The target is V-type ATP synthase subunit F from Urinicoccus.

Target sequence: MRSLALTDNRDILTGLRMAGIEGVLCGNEESLRDEFHRALANDKVGLIILTTRGFYALEEEVIDVKMHRASPLIVTIPEIDGHMDQDFILKYIQESIGIGMKDDAKE

Starting minibinder, 78 residues: MREEVRELARAFARALRERAERERDPELRRVYDYGYRVIDDFLEEVEERGSPAAQYIVDMILKSMMGEILRLIRRAAQ

Predicted starting complex, target first:
Amino acid sequence: MRSLALTDNRDILTGLRMAGIEGVLCGNEESLRDEFHRALANDKVGLIILTTRGFYALEEEVIDVKMHRASPLIVTIPEIDGHMDQDFILKYIQESIGIGMKDDAKE
Amino acid sequence: MREEVRELARAFARALRERAERERDPELRRVYDYGYRVIDDFLEEVEERGSPAAQYIVDMILKSMMGEILRLIRRAAQ
Repeated sequence: MRSLALTDNRDILTGLRMAGIEGVLCGNEESLRDEFHRALANDKVGLIILTTRGFYALEEEVIDVKMHRASPLIVTIPEIDGHMDQDFILKYIQESIGIGMKDDAKE
Repeated sequence: MREEVRELARAFARALRERAERERDPELRRVYDYGYRVIDDFLEEVEERGSPAAQYIVDMILKSMMGEILRLIRRAAQ
């Protein structure tokens, strides 16, 4: 079984892909819903990873799947989009993209 | 990284596999069987490379997976 991330966040998607996790960039709610339904129909997909924004957009459908199906597993992770917490996580991602640029982390 | 979450996930999957082998209820056995396979497959996909932030997100995904599998187990046992 394979994992699939569905998000509109390019930085999250890039980071997950570097860690070996597949994903699809979903630029709007319509494409997110289409990709979600395509993933539900694919029996090789065992894990769907959503961000908080994605979960909110699909909420009723996600709850329905969780109530009526054992698979796929659906998990939600927090989004990185410009809030202070997201700036902190974004800093770590940016430093990793520039591997070898710094010997020590900023405070 | 300390790998505490990944070691926990490996132990969790092993426990689910052992329970799947002994469980007589087909619905609950299916949840145990699915649970260890999805974790094992995810751990196979994940590379220890990448940024510290990406690895932190991987650990959050693993914690969420274990929590969701426990929820499915509780539901199947009702």

All structures and binding outcomes described here come from computation rather than experiment.

The first step, E68W, replaces a glutamate on binder helix 3 that lies against target Lys66 and Leu73 and forms a salt bridge with the lysine. The model indicates that the change greatly weakens the interface. Tryptophan still touches Lys66 but cannot pair with its charge, a likely cause of the loss, and binder Arg75 loses its hydrogen bond to that lysine's backbone. The starting design remains the current lead.

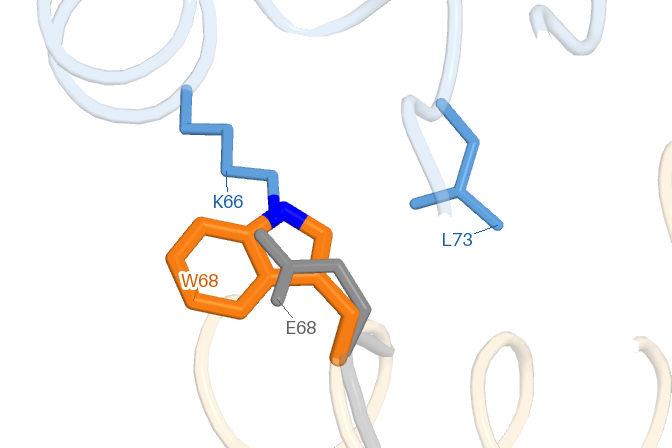
E68W near target Lys66 and Leu73, with the old binder laid onto the new pose, the old side chain gray, the new one orange and target residues blue. Throughout, dashed lines are the polar contacts of just the one model drawn; the discussion ignores those that don't recur across predictions.

Next, A54S adds a hydroxyl to a helix 3 alanine that rests on target Gly15. The variant is predicted to keep about the same affinity and is not adopted. Serine meets target Ala19 instead, while binder Glu47 loses its backbone hydrogen bond to that residue. New packing elsewhere may offset this loss.

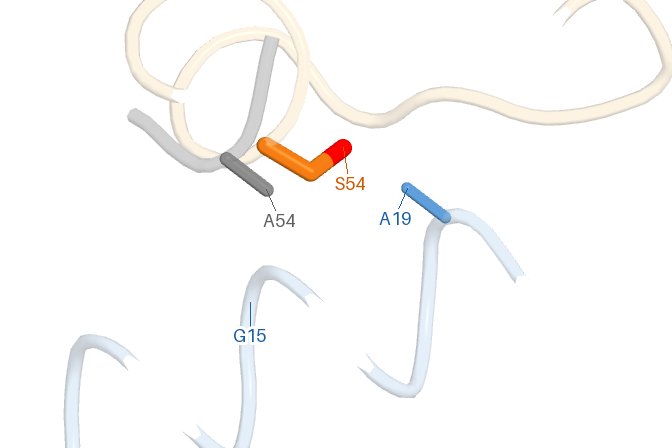
A54S with target Gly15 and Ala19, the old binder superposed on the new pose.

M1S alters the binder's first residue, which has no lasting contact with the target. Bearing this substitution, the binder is predicted to bind more strongly, and it becomes the current lead. Serine makes no lasting contact either, so the contacts do not explain the gain.

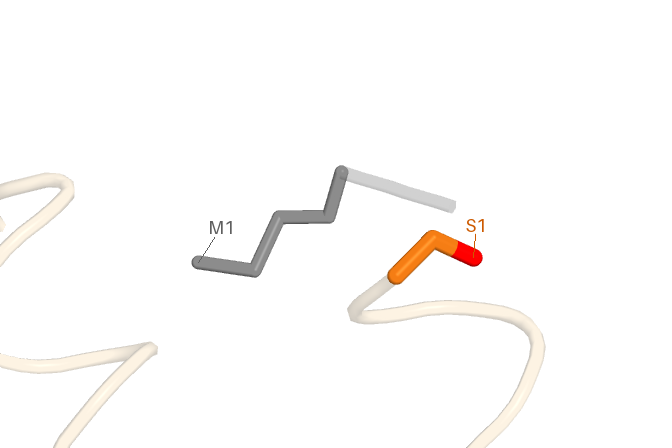
M1S, the old binder superposed on the new pose, with no target residue near enough to draw.

F42K replaces a helix 2 phenylalanine seated on target Ile21 and Leu47. The change sharply weakens predicted binding and is dropped. Lysine hydrogen-bonds to target Ser3 but gives up both hydrophobic contacts, and binder Tyr34 and Glu45 each lose a hydrogen bond to the target backbone. A charged side chain probably suits this nonpolar patch poorly.

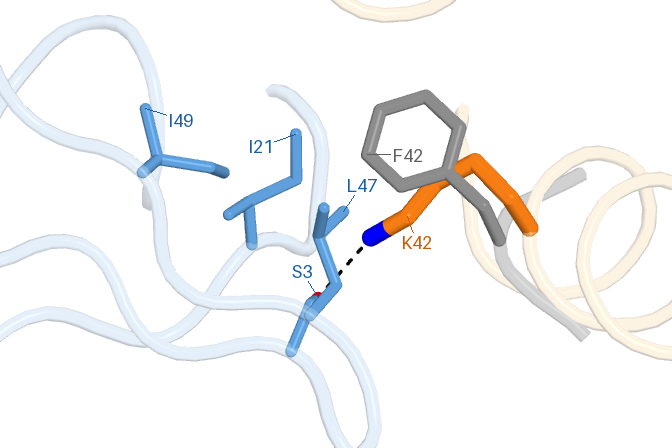
F42K with target Ser3, Ile21, Leu47 and Ile49.

On helix 1, L8I exchanges a leucine touching target Leu90 and Gln94 for its isomer. The prediction marks the variant as probably a worse binder, so leucine stays. Isoleucine retains only the Leu90 contact. Because it branches nearer the backbone, it may be the less suitable shape for spanning both residues.

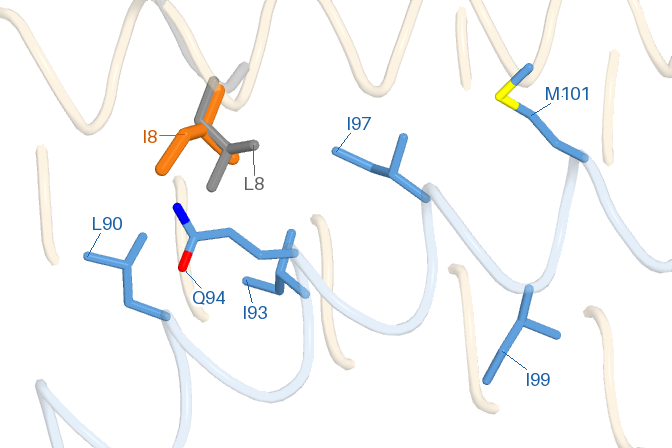
L8I with target Leu90, Ile93, Gln94, Ile97, Ile99 and Met101.

E45A and E68L are made together. Binder Glu45, on helix 2, lies against target Arg2 and Ser3 and hydrogen-bonds to the serine's side chain and backbone, while Glu68 holds the salt bridge to target Lys66. For this variant, the computed strength of binding shrinks greatly, and neither change is kept. Ala45 only grazes target Ala19 through Ile21, and Leu68 only brushes target Val75 and Thr76. Removing both sets of polar interactions is the likely cause, though their shares cannot be separated.

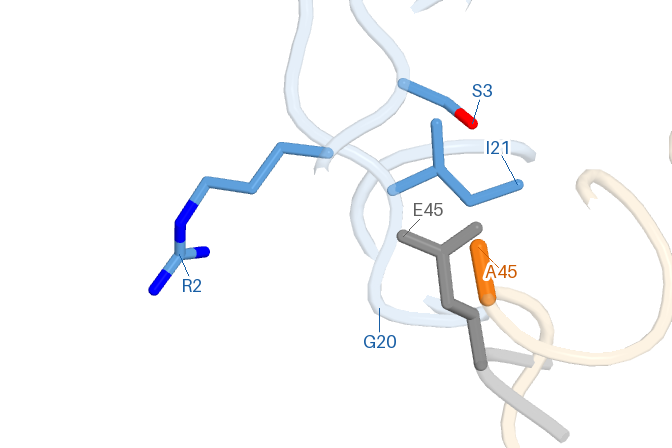
E45A with target Arg2, Ser3, Gly20 and Ile21.

D41Y and E45I both fall on helix 2, where Asp41 touches target Met1 and hydrogen-bonds to its backbone, and Glu45 engages target Arg2 and Ser3. According to the model, the pair greatly weakens the interface, and it is discarded. Tyr41 preserves the Met1 interactions, whereas Ile45 merely skims target Ala19 and Ile21. The lost Ser3 hydrogen bonds are a plausible cause, but binder Tyr34 and Glu47 also lose contacts, and the bulk of Tyr41 may contribute.

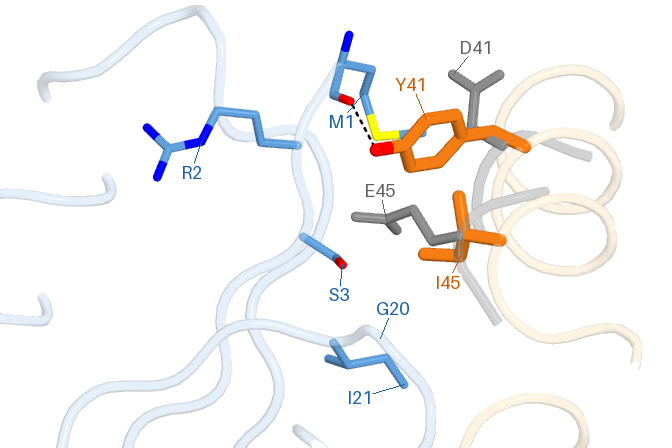
E45I and D41Y with target Met1, Arg2, Ser3, Gly20 and Ile21.

The next step combines F12L and R74L. Phe12, on helix 1, covers target Ile93 and Ile97, and Arg74, on helix 3, leans on target Tyr92 and hydrogen-bonds to it. The variant roughly keeps its predicted affinity, and the current lead stands. Leu12 holds only Ile97, and Leu74 scarcely reaches Tyr92. New packing of binder Ile57 and Ile61 against target Ile77 may compensate.

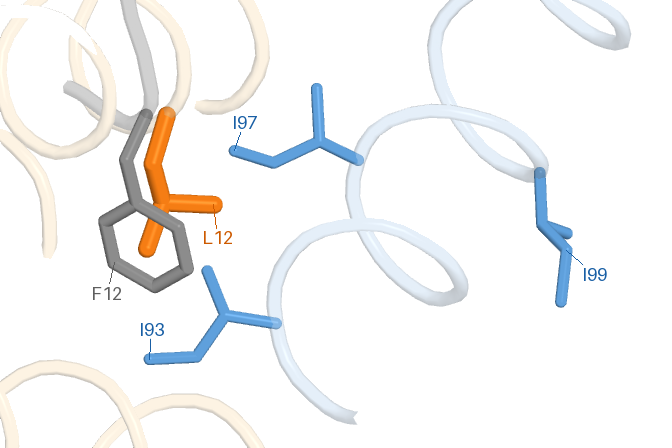
F12L with target Ile93, Ile97 and Ile99.

E45F and M66N replace the glutamate bonded to target Ser3 and a helix 3 methionine that touches target Ile93. Bearing both, the binder is expected to bind with about unchanged strength, and neither is carried forward. Phe45 grazes target Ala19 and Gly20, and Asn66 finds no consistent partner. The pose shifts, and binder Arg71 gains a hydrogen bond to the backbone of target Lys66. This rearrangement may be why the Ser3 bonds can be spared here.

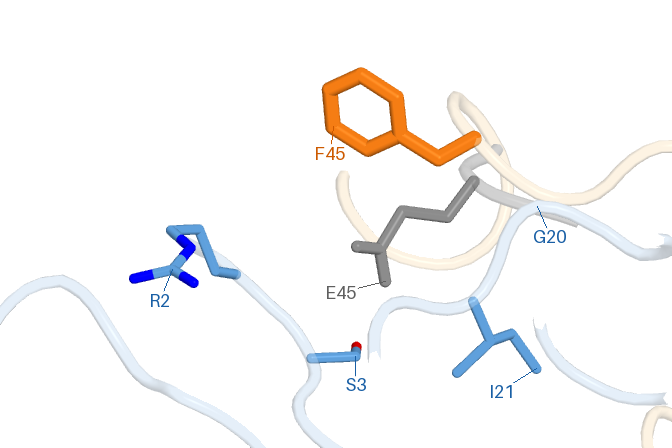
E45F with target Arg2, Ser3, Gly20 and Ile21.

M60D and G67A alter helix 3, where Met60 rests on target Pro78 and Gly67 lightly touches target Ile93. The pair leaves predicted binding essentially unchanged and is not retained. Asp60 leaves the proline and just reaches target Gln86, while Ala67 stays marginal to Ile93. The proline contact therefore seems dispensable, although contacts also change elsewhere.

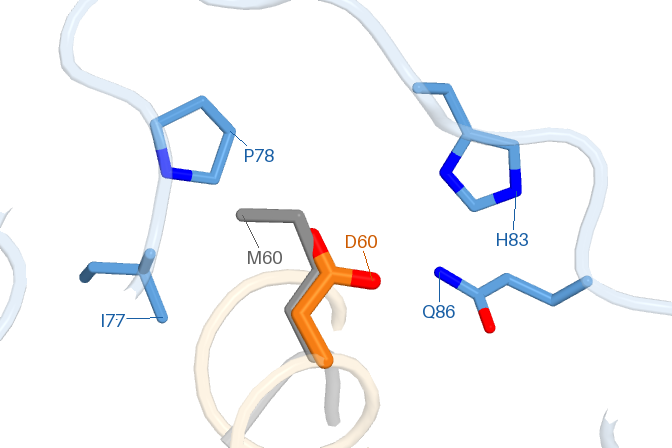
M60D with target Ile77, Pro78, His83 and Gln86.

V38F and M66F introduce two aromatic rings. Val38, on helix 2, sits loosely near target Met1, Gly46, Leu47 and Leu73, and binder Met66 contacts target Ile93. The variant is rated by the model as probably a far worse binder and is rejected. Phe38 presses against Met1, Gly46 and Leu73, while Phe66 has no stable contact. Binder Tyr34 loses its contact with Met1 and its hydrogen bonds to the Gly46 and Leu73 backbones, suggesting that Phe38 crowds it out, though neither change is tested alone.

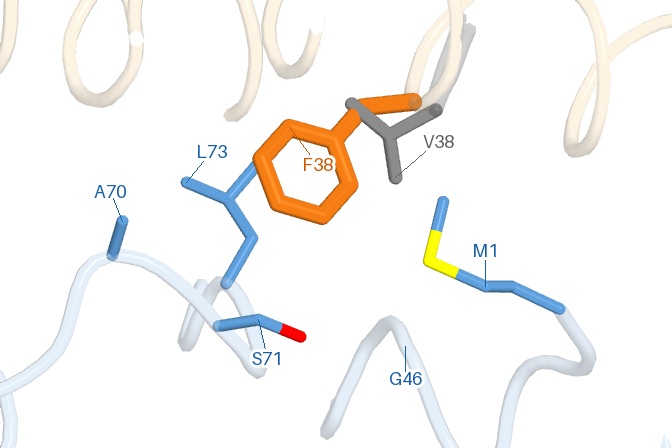
V38F with target Met1, Gly46, Ala70, Ser71 and Leu73, the old binder superposed on the new pose.

F12L is now paired with D41E, altering the ring on target Ile93 and Ile97 and the aspartate bonded to target Met1. For this variant, the predicted strength of binding falls, and the current lead is unchanged. Leu12 again misses Ile93, and Glu41 touches Met1 without the hydrogen bond. Binder Tyr34 also loses its bond to target Gly46, so several small losses may add up.

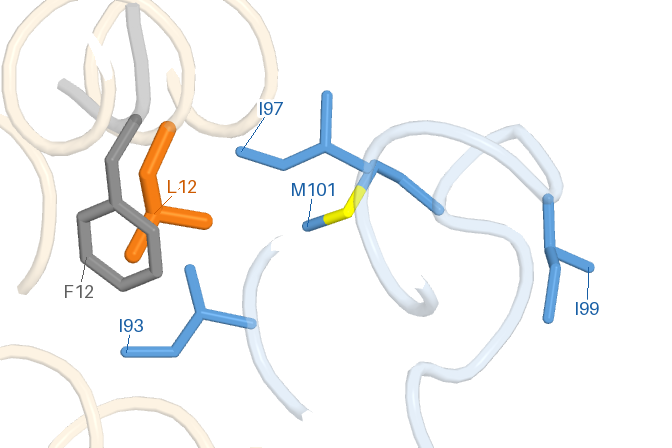
F12L with target Ile93, Ile97, Ile99 and Met101.

D41E alone lengthens the side chain bonded to target Met1 by one carbon. The model finds the interface about as strong as before, and the change is not kept. The hydrogen bonds to target Met1 and Gly46 are again lost, apparently at little net cost. The preceding decline thus probably involves F12L, although its tolerance alongside R74L suggests that context matters.

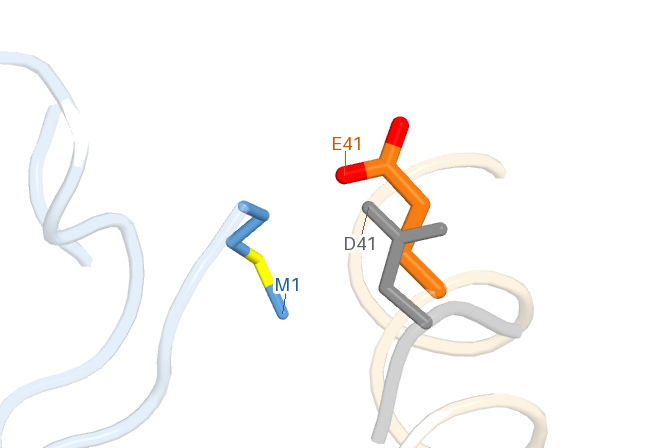
D41E beside target Met1.

A11I and R37M change a helix 1 alanine with no consistent target contact and a helix 2 arginine that brushes target Met1. The variant loses predicted affinity and is set aside. Ile11 now contacts target Met101, and Met37 settles against Met1. These added contacts do not explain the decline.

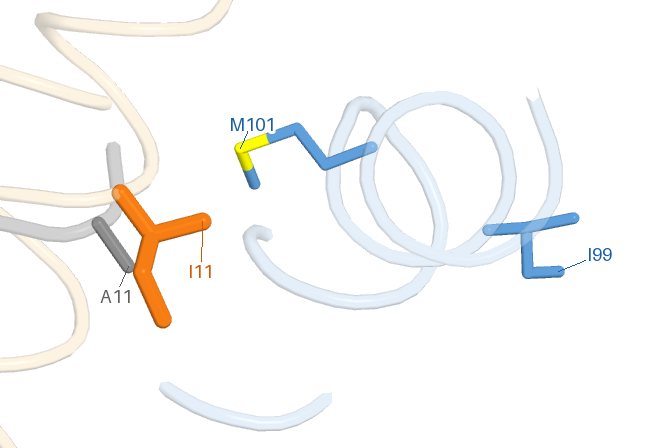
A11I with target Ile99 and Met101.

Y36A and I57L follow. Tyr36, on helix 2, makes no sustained target contact, and Ile57, on helix 3, lies against target Leu16. With these substitutions, the binder is predicted to bind more strongly, and both join M1S in the current lead. Leu57 reaches target Ile12 as well as Leu16, while Ala36 remains without a partner. Leucine's shape may fit this hydrophobic surface better, but a contribution from removing the tyrosine cannot be excluded.

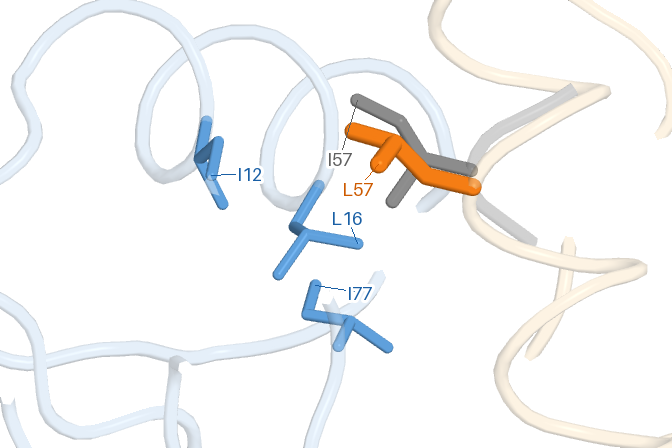
I57L with target Ile12, Leu16 and Ile77.

V46S and I61V alter a binder loop valine that skims target Ala19 and Ile21, and a helix 3 isoleucine seated on target Ile49. Together they strengthen modelled binding and enter the current lead. Ser46 remains peripheral, while Val61 contacts target Ile77 as well as Ile49, and binder Met60 also reaches Ile77. A smaller residue at position 61 may let the helix settle more snugly, although the two changes are not separated.

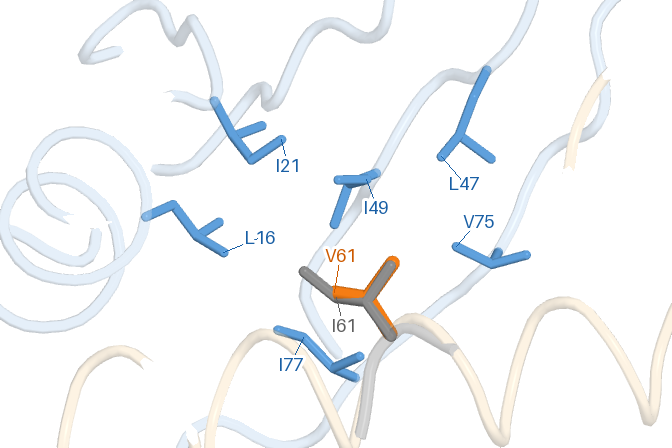
I61V with target Leu16, Ile21, Leu47, Ile49, Val75 and Ile77.

F42V and G50S replace the ring on target Ile21 and Leu47 and a binder loop glycine without lasting target contact. The computed assessment is that this is probably a worse binder, and it is not adopted. Val42 hardly reaches target Ser3 and Leu47, while Ser50 rests on target Ala19. Valine seems too short to cover the patch that phenylalanine fills.

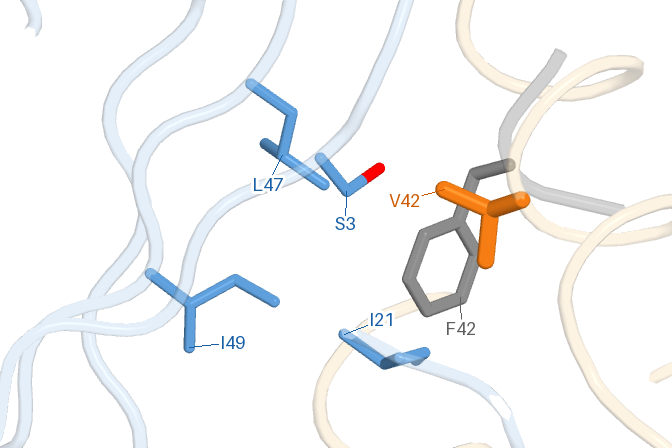
F42V with target Ser3, Ile21, Leu47 and Ile49.

G50S is then made alone, at the same unengaged loop position. For this variant, the predicted strength of binding persists, and glycine is retained. Serine only brushes target Met18 and Ala19. Its neutrality points to F42V as the source of the previous loss.

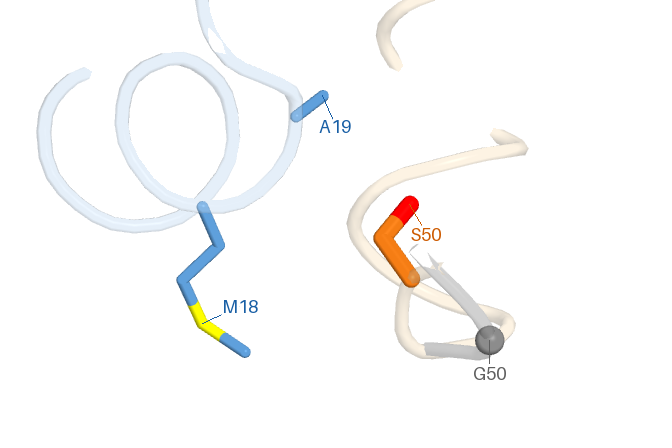
G50S with target Met18 and Ala19.

S64A removes the hydroxyl from a helix 3 serine that touches target Val75 and hydrogen-bonds to the backbone of target Thr76. In the model, the interface stays about as strong, and the current lead stands. Alanine keeps the Val75 contact without the hydrogen bond, which may offer little advantage over bonding to water.

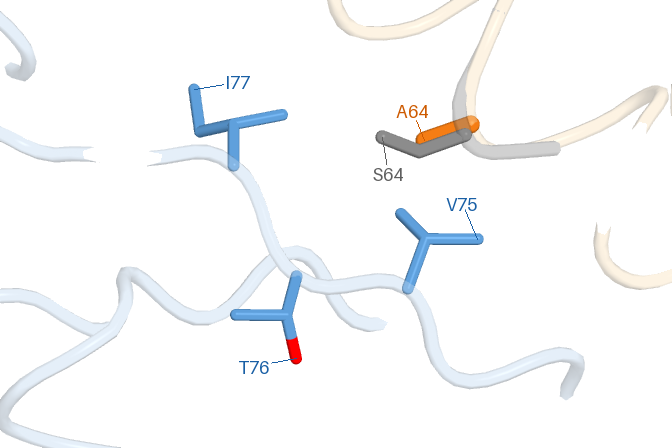
S64A with target Val75, Thr76 and Ile77.

The best design carries M1S, Y36A, V46S, I57L and I61V. It is predicted to bind far better than the starting design, and its interface is modelled with confidence.

Final sequence: SREEVRELARAFARALRERAERERDPELRRVYDYGARVIDDFLEESEERGSPAAQYLVDMVLKSMMGEILRLIRRAAQ

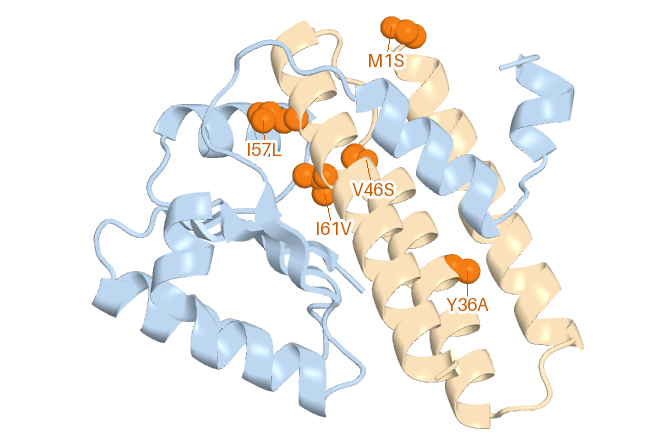
The final complex, with the target pale blue, the binder pale orange and side chains that differ from the start as orange spheres.

The predictions favor a closely fitted hydrophobic interface. Binder position 42 calls for a large nonpolar side chain over target Ile21 and Leu47, with phenylalanine preferred to lysine and apparently to valine. On helix 3, the favored design places Leu57 on target Ile12, Gly15 and Leu16, and Val61 on target Ile49 and Ile77, though each arrives with a second change. Binder Met65 and Ile69, never varied, extend this surface to target Leu73. On helix 1, leucine is preferred to isoleucine at position 8, and Phe12 is the safer choice over target Ile93 and Ile97.

Among polar interactions, the predictions favor an acidic residue at binder position 68 opposite target Lys66. They also support keeping binder Glu45 on target Ser3, although one shifted pose does without it, and leaving room for binder Tyr34 to reach the backbone of target Leu73, probably by keeping position 38 small. Binder positions 50, 54, 60, 64 and 67 tolerate the changes tried. The designs to avoid, by these predictions, put charge on the hydrophobic patch, trade the salt bridge for nonpolar bulk, or enlarge side chains at the expense of a neighbor's hydrogen bonds.